# Varying a nanobody against a cytoplasmic protein

The target, called simply "Cytoplasmic protein" and possibly one domain of it: MLEPENMIKLANMKMPFGKYAGRCLIDLPEEYLLWFDKKGFPKGELGKLLQLCLALKVEGLEEVIRPLKRM

The starting nanobody, numbered sequentially along its chain: EVQLVESGGGLVQPGGSLTLSCAASGFTFSSAVLAWYRQAPGKKRELVAAIAANGGTAYMDSVKGRFTISRDNAKNSVYLQMNSLRAEDTAVYYCARVLITVILTISWGQGTLVTVSS

Co-folded model of the target and the binder:
Amino acid sequence: MLEPENMIKLANMKMPFGKYAGRCLIDLPEEYLLWFDKKGFPKGELGKLLQLCLALKVEGLEEVIRPLKRM
Amino acid sequence: EVQLVESGGGLVQPGGSLTLSCAASGFTFSSAVLAWYRQAPGKKRELVAAIAANGGTAYMDSVKGRFTISRDNAKNSVYLQMNSLRAEDTAVYYCARVLITVILTISWGQGTLVTVSS
């Protein structure tokens, strides 16, 4: 019901600002996420999702997320 | 309480095949993301393959087309079929449960050794 909610959000939620505004969070470059890691992630839900996104990319798990994109 | 027990490792010649099995308990298997990782001596542990509850899969580039991950929810088991094995595939292979909540949490088995040697 809500159990993979964050996985669905990573696949479908769009970055609301910055160089990659409009991209699905899972499609953000790892280098961009590392930049947030150094400078600080946004507060709130977006920041938590970006941290999770970076963790998934570091572990090589992003391809488990991509099929959850809406078609 | 999470338990992951690997089996099926062994010595195999290059070009050979091997099937790894993992029996899982201590969590709701049917909704979990399961994965195989490997660690060669002196290297970092790396993802080999993952399978989500909906059947979506991910593979590292070097194993695509050679390895297949699968799951059997009735048996709480996940498998890795390894074909066309190479010396570079020599490693300890770990079964893992990947929990994706607000953070990423990975639980590991004890590992099974695969040696690919002529």

All structures and binding effects described here are predicted by computation, not measured.

## Trial 1: V98L

Val98, in the binder's CDR3 loop, rests against the target's Leu61. With leucine in its place, the design ranks worse than its parent, the best design so far. The variant has no reliably predicted binding position. Leucine is just as hydrophobic but longer and differently branched, so shape is the likely problem.

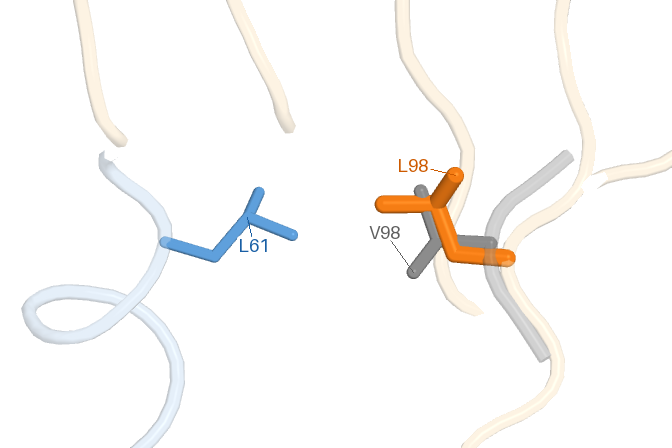
V98L beside target Leu61, with the old side chain in gray, the new one in orange and the target in blue. These views use one predicted model apiece and draw its polar contacts as dashes; only those that persist from model to model count as bonds in the text.

## Trial 2: A58R + I100Y

The binder's Ala58, in CDR2, touches target Glu63, while Ile100 in CDR3 sits against target Met7, Leu52 and Leu56. Together these changes are predicted to diminish binding. Arginine might seem a natural partner for a glutamate, but the modelled complex is too uncertain to show any pairing. Both changes add bulk, and either could be responsible.

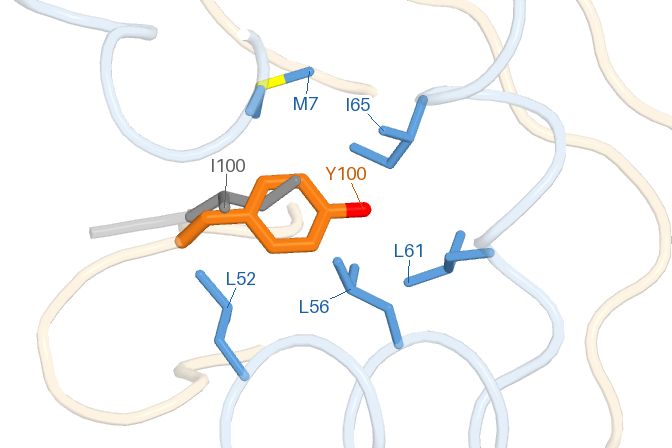
I100Y laid onto the parent's pose, among target residues including Met7, Leu52 and Leu56.

## Trial 3: I100Y

This time tyrosine alone replaces the isoleucine that meets target Met7, Leu52 and Leu56. The variant is inferior by the score and cannot be placed with confidence. I100Y is therefore unfavorable even without the arginine, probably because a rigid ring with a polar hydroxyl fits this greasy patch poorly.

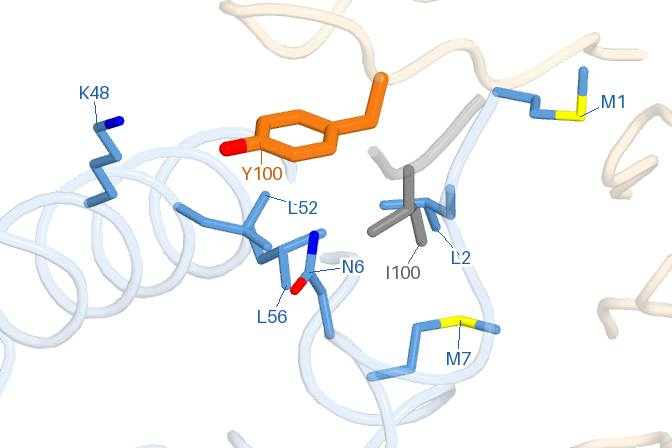
I100Y with nearby target residues, including Asn6, Met7, Leu52 and Leu56.

## Trial 4: I100V

Valine shortens the binder's Ile100 by one carbon where it faces the same hydrophobic patch. The design ranks about the same, and the parent stays. Val100 still reaches target Met7 and Leu52 but lets go of Leu56. Keeping a branched, nonpolar side chain seems to matter more than that particular contact.

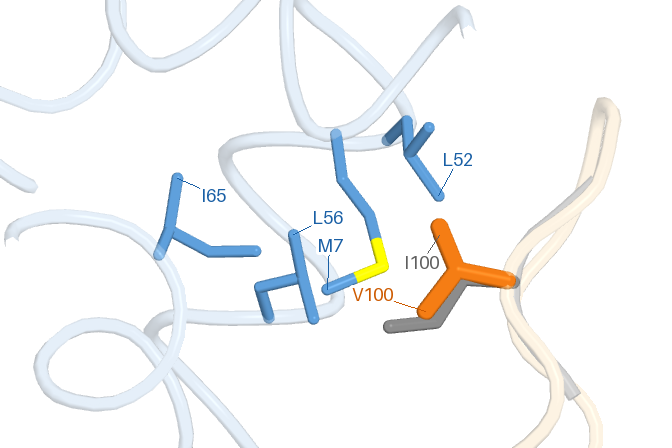
I100V with target Met7, Leu52, Leu56 and Ile65.

## Trial 5: V33L + L99V

Val33, in the binder's CDR1, only grazes target Met7 and Val64, and Leu99 in CDR3 makes no lasting contact with the target. The pair is predicted to leave binding essentially unchanged and is not kept. Leu33 does settle against Val64, while Val99 stays out of the interface. Either the added packing is worth little here, or the change at position 99 offsets it.

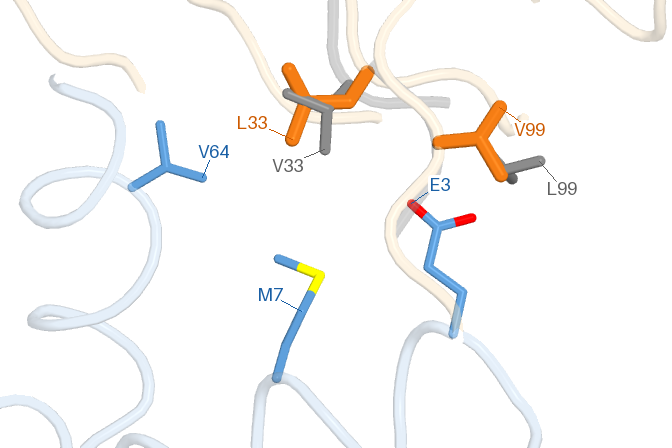
V33L + L99V with target Glu3, Met7 and Val64.

## Trial 6: I100W

Tryptophan takes the place of the binder's Ile100, opposite target Met7, Leu52 and Leu56. This variant ranks worse, and no dependable complex emerges. Tryptophan is largely hydrophobic, so greasiness alone appears insufficient. With valine tolerated and both aromatic residues disfavored, the patch seems to prefer a compact aliphatic shape.

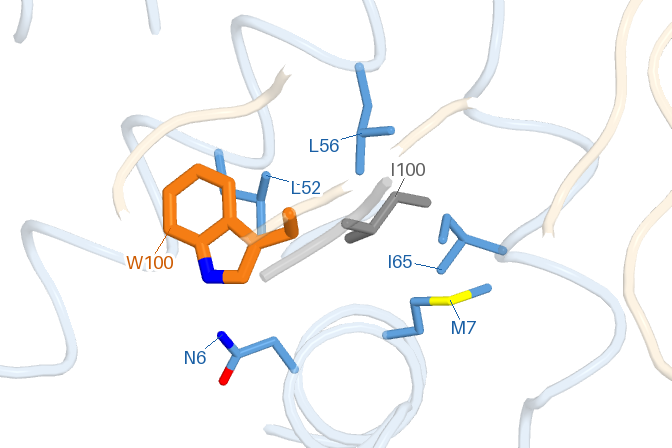
I100W overlaid on the parent's pose, with target Asn6, Met7, Leu52, Leu56 and Ile65.

## Trial 7: V33L + A58V

Two small binder residues grow: Val33, which brushes target Met7 and Val64, and Ala58, which lies against target Glu63. The combination is predicted to boost binding greatly, and both changes pass into the new parent.

Leu33 now presses on Val64, and the binder's Val58 touches both Glu63 and Val64. In the framework, Tyr37 shifts its hydrogen bond with target Glu59 to that residue's backbone. The larger side chains plausibly bury Val64 together. Trial 5 suggests that V33L is not enough, but neither change is tried alone, so the credit belongs to the pair.

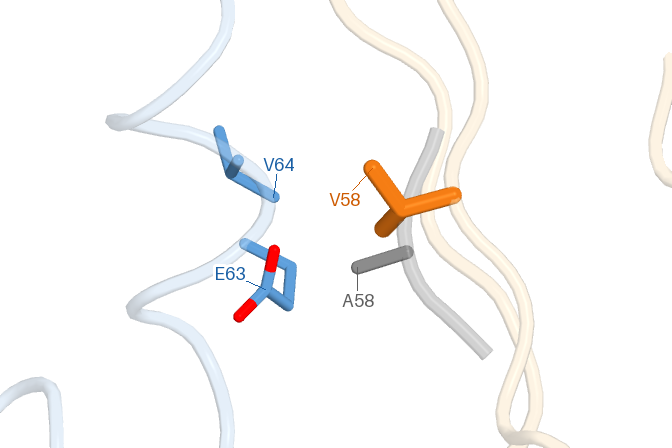
A58V with target Glu63 and Val64.

## Trial 8: N54S

Asn54 lies in the binder's CDR2 and has no consistent partner on the target. Swapping it for serine leaves the design level by the score, so asparagine stays. Serine finds no partner either, which probably explains why exchanging these small polar residues matters so little.

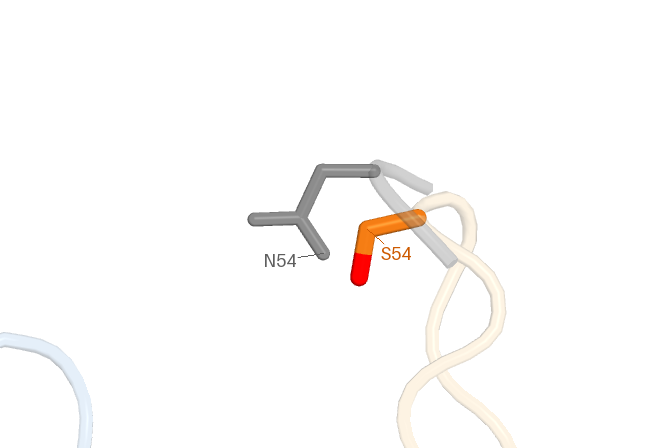
N54S, with no target residue near enough to be drawn.

## Trial 9: V102I

The binder's Val102, in CDR3, skims target Asn6, Lys48 and Leu52. With isoleucine here, the design ranks alongside the parent, and the change is dropped. Ile102 makes the same glancing contacts. An extra carbon apparently has little to offer at this partly polar edge of the site.

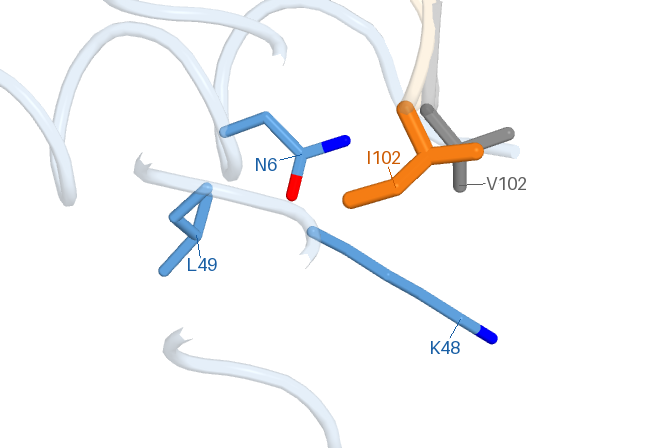
V102I with target Asn6, Lys48 and Leu49.

## Trial 10: S31Y + I106N

In the binder, Ser31 of CDR1 lightly touches target Met1, and Ile106 of CDR3 leans on target Glu59. The double variant is far inferior by the score, with no trustworthy placement on the target. Asparagine may lose the packing that isoleucine offers the nonpolar stem of a glutamate, or tyrosine may crowd the target's N-terminus. This trial cannot separate the two.

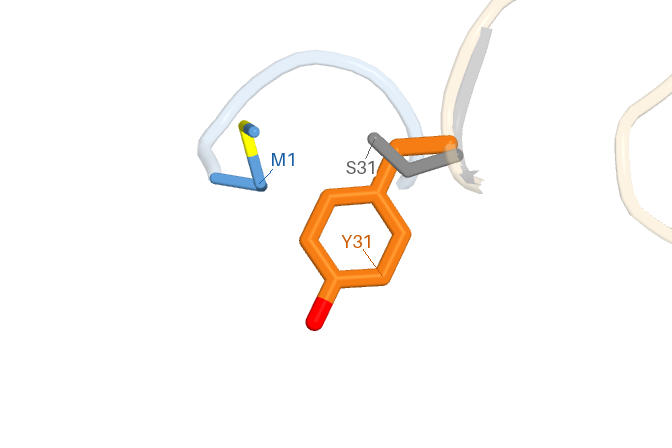
S31Y laid onto the parent's pose, near target Met1.

## Trial 11: V102I + L104F

The change at the binder's peripheral Val102 returns alongside one at Leu104, a CDR3 residue nestled among target Ala55, Leu56, Glu59 and Leu61. The result ranks far worse, and its contacts cannot be assigned reliably. Because V102I alone is neutral in this parent, suspicion falls on L104F. A flat phenyl ring probably cannot fit where the branched leucine sits.

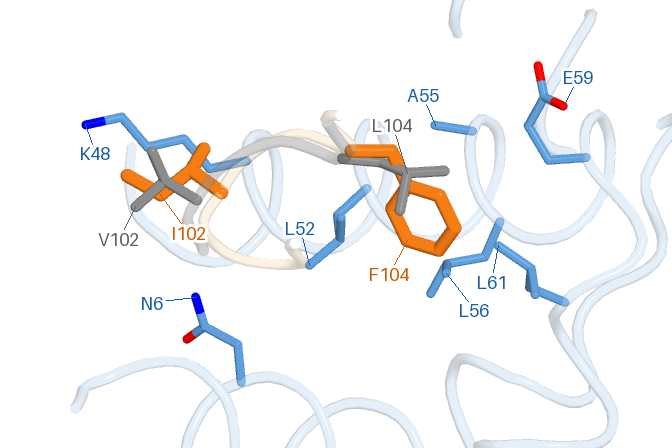
V102I + L104F on the parent's pose, with target residues including Lys48, Ala55, Leu56, Glu59 and Leu61.

## Trial 12: I100Y + T101L

These changes affect neighbors in CDR3. Ile100 covers target Met7, Leu52 and Leu56, while Thr101 hydrogen-bonds through its backbone to target Asn6. The pair is predicted to diminish binding sharply, and the arrangement of the complex becomes uncertain. Tyrosine at position 100 is already a suspect from trial 3. Leucine could in principle keep a backbone bond, so its share of the loss is unknown.

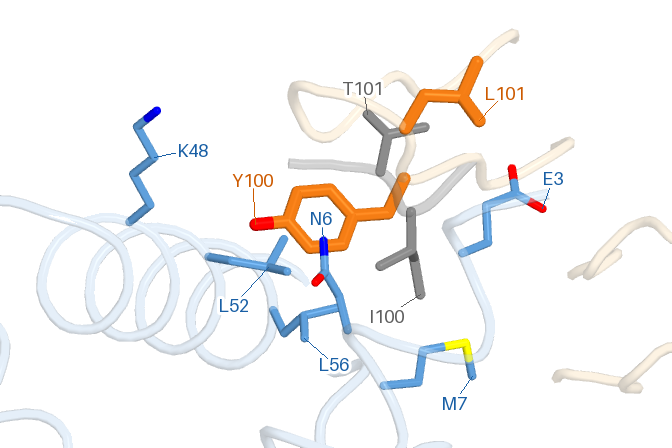
I100Y + T101L on the parent's pose, with target residues including Asn6, Met7, Leu52 and Leu56.

## Trial 13: T101V + L104W

The binder's Thr101, whose backbone bonds to target Asn6, trades its hydroxyl for a methyl group. Leu104, set against target Ala55, Leu56, Glu59 and Leu61, becomes tryptophan. This design ranks far worse and has no well-defined binding position. Valine is close to threonine in shape, so crowding at position 104 is the likelier cause, although neither change is isolated.

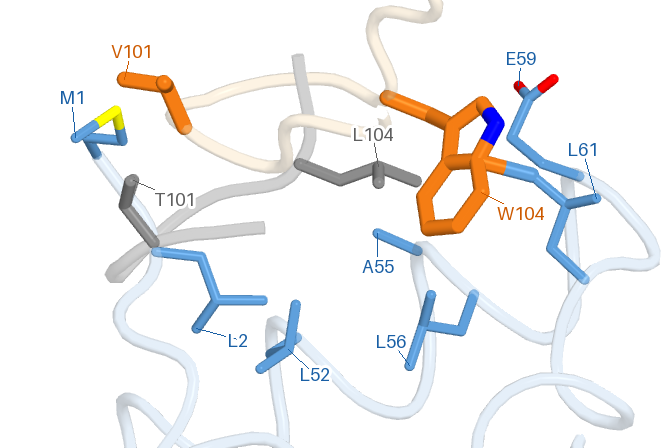
T101V + L104W with target residues including Ala55, Leu56, Glu59 and Leu61.

## Trial 14: I100Y

Tyrosine again replaces Ile100 at the target's Met7, Leu52 and Leu56 patch, now in a binder carrying Leu33 and Val58. By the score, the variant is far inferior, and it yields no convincing complex. The added packing around target Val64 evidently cannot make up for a poor fit in CDR3. This change alone could also account for the large drop in trial 12.

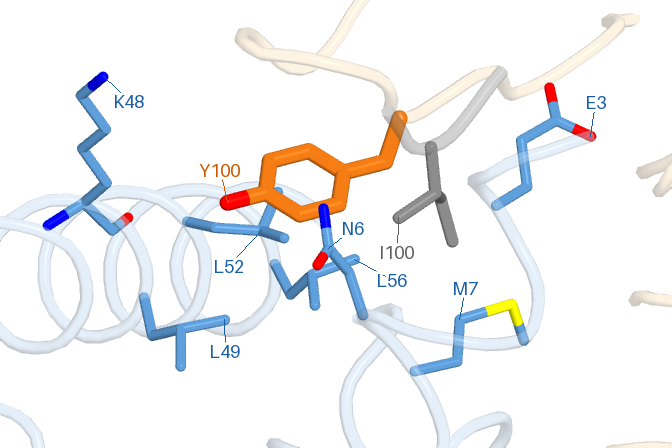
I100Y overlaid on the parent's pose, with target residues including Met7, Lys48, Leu52 and Leu56.

## Trial 15: V102E

A negative charge replaces the binder's Val102, which has only faint contact with target Asn6, Lys48 and Leu52. The change is predicted to boost binding and joins the parent.

Glu102 touches the same residues just as lightly, so the contacts alone do not explain the gain. Attraction to the positive Lys48 is a reasonable inference, since charges interact without tight packing. It would also fit the lack of benefit from uncharged isoleucine.

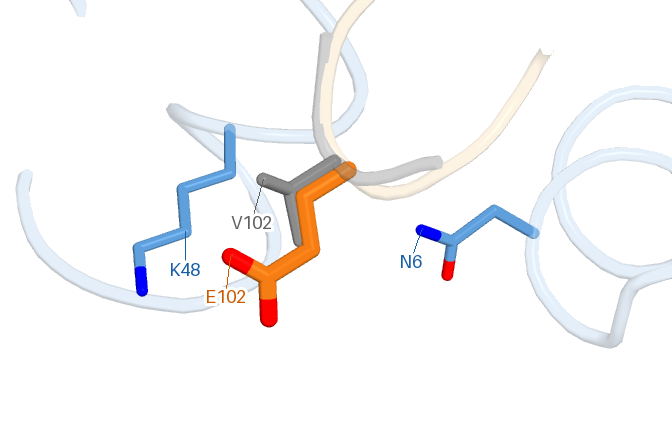
V102E with target Asn6 and Lys48.

## Trial 16: V58I + L104W

The binder's Val58 contacts target Glu63 and Val64, and its Leu104 contacts target Ala55, Leu56, Glu59 and Leu61. Enlarging both is predicted to diminish binding greatly, leaving no reliable interface to inspect. V58I cannot be judged separately. Still, every variant with an aromatic ring at position 104 has fallen far behind its parent, which suggests limited room there.

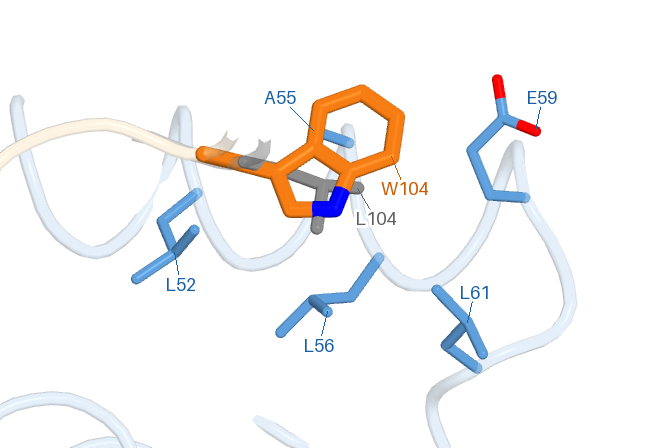
L104W laid onto the parent's pose, with target Leu52, Ala55, Leu56, Glu59 and Leu61.

## Trial 17: V58F + I100Y

Aromatic rings replace the binder's Val58, beside target Glu63 and Val64, and Ile100, beside target Met7, Leu52 and Leu56. The design ranks far worse, and its position on the target is unresolved. I100Y produces a large drop by itself in trial 14, so this result says little about phenylalanine at position 58.

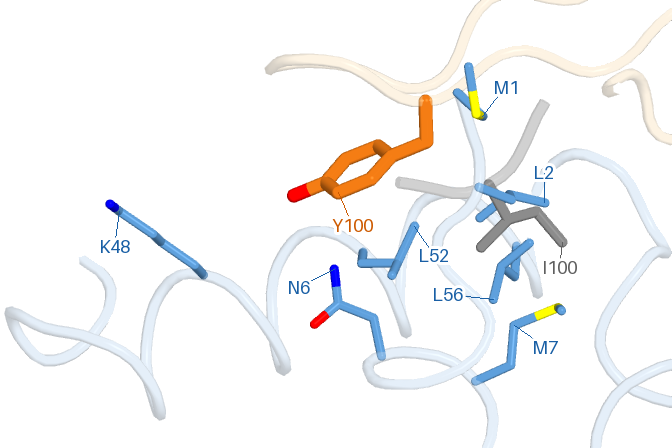
I100Y with surrounding target residues, including Met7, Leu52 and Leu56.

## Trial 18: L33K

Leu33, in the binder's CDR1, makes a hydrophobic contact with target Val64. The lysine variant is far inferior by the score and lacks a credible modelled interface. Burying a charged amine against valine would strip away its water without supplying a partner, a likely reason why this position accepts valine or leucine more readily.

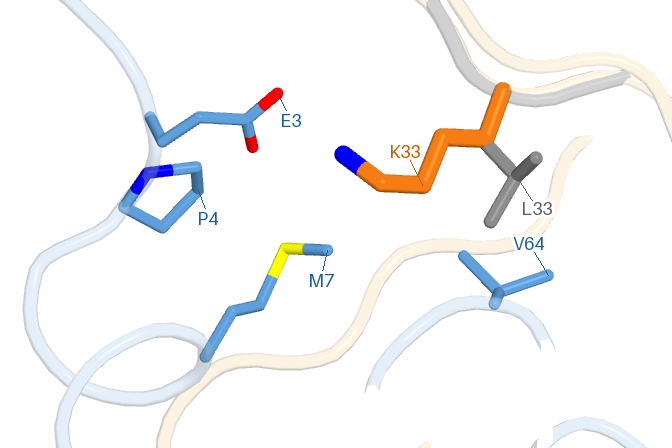
L33K on the parent's pose, with target Glu3, Pro4, Met7 and Val64.

## Trial 19: A52Y

Ala52, in the binder's CDR2, has no persistent contact with the target. With tyrosine here, the design ranks better, and the change is kept.

Tyr52 lies against target Val64 and hydrogen-bonds to its backbone. The long side chain seems to span a gap that alanine leaves open. Other contacts shift too: in the binder's framework, Lys44 gains a hydrogen bond to the backbone of target Val58, and Met60 meets target Glu63. The binder's own Val58 gives up its contact with Val64. Some of the benefit may come from this resettling.

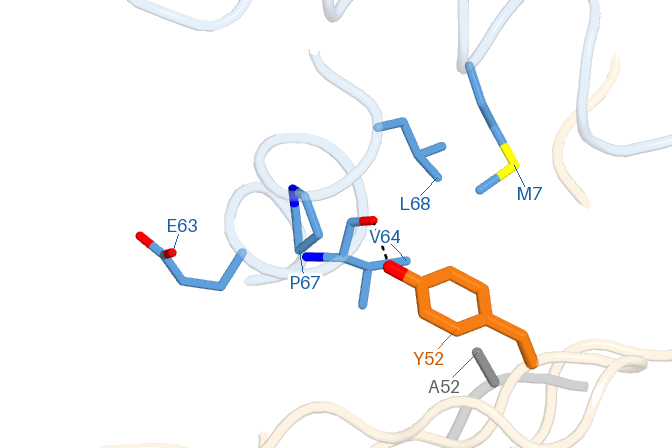
A52Y with target Met7, Glu63, Val64, Pro67 and Leu68.

## The resulting design

The best design overall comes from trial 19. It carries V33L + A52Y + A58V + V102E, ranks far better than the start and has a confidently predicted interface, in which Glu102 forms a salt bridge with target Lys48.

Its sequence: EVQLVESGGGLVQPGGSLTLSCAASGFTFSSALLAWYRQAPGKKRELVAAIYANGGTVYMDSVKGRFTISRDNAKNSVYLQMNSLRAEDTAVYYCARVLITEILTISWGQGTLVTVSS

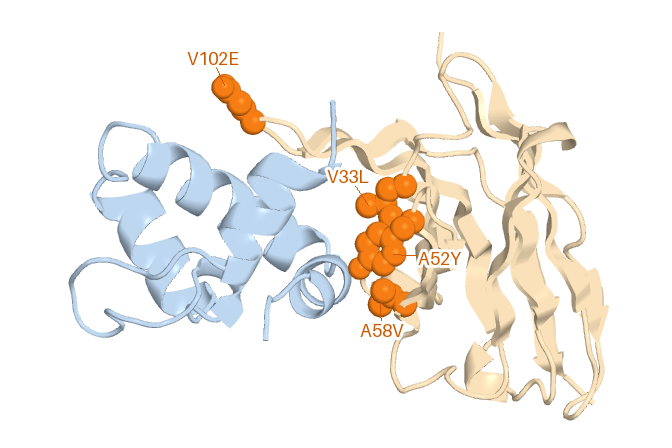
The whole final complex, with the target in pale blue, the binder in pale orange and side chains that differ from the start as orange spheres.

## What this target wants from a binder

The predictions favor compact, branched hydrophobic residues where CDR3 meets this mostly helical site. The binder's Val98 rests on target Leu61, Ile100 on Met7, Leu52 and Leu56, and Leu104 among Ala55, Leu56, Glu59 and Leu61. Valine also serves at position 100.

Around target Glu63 and Val64, they favor fuller packing, supplied by the binder's Leu33 and Val58 together and by Tyr52, which adds a hydrogen bond. At the edge near target Lys48, they prefer glutamate at position 102 to valine or isoleucine.

Supporting contacts look worth preserving, though none is tested alone. The binder's Tyr37 and Ile106 engage target Glu59, Tyr37 and Leu47 meet Leu61, and the Thr101 backbone bonds to Asn6, with Lys44 and Met60 extending the framework's role.

The predictions disfavor leucine at binder position 98, lysine at 33 and aromatic rings at 100. Rings at 104 and the S31Y + I106N combination also fare poorly, though that evidence comes from paired changes. Overall, added bulk is favored where the modelled interface leaves a gap, and disfavored where CDR3 already fits closely.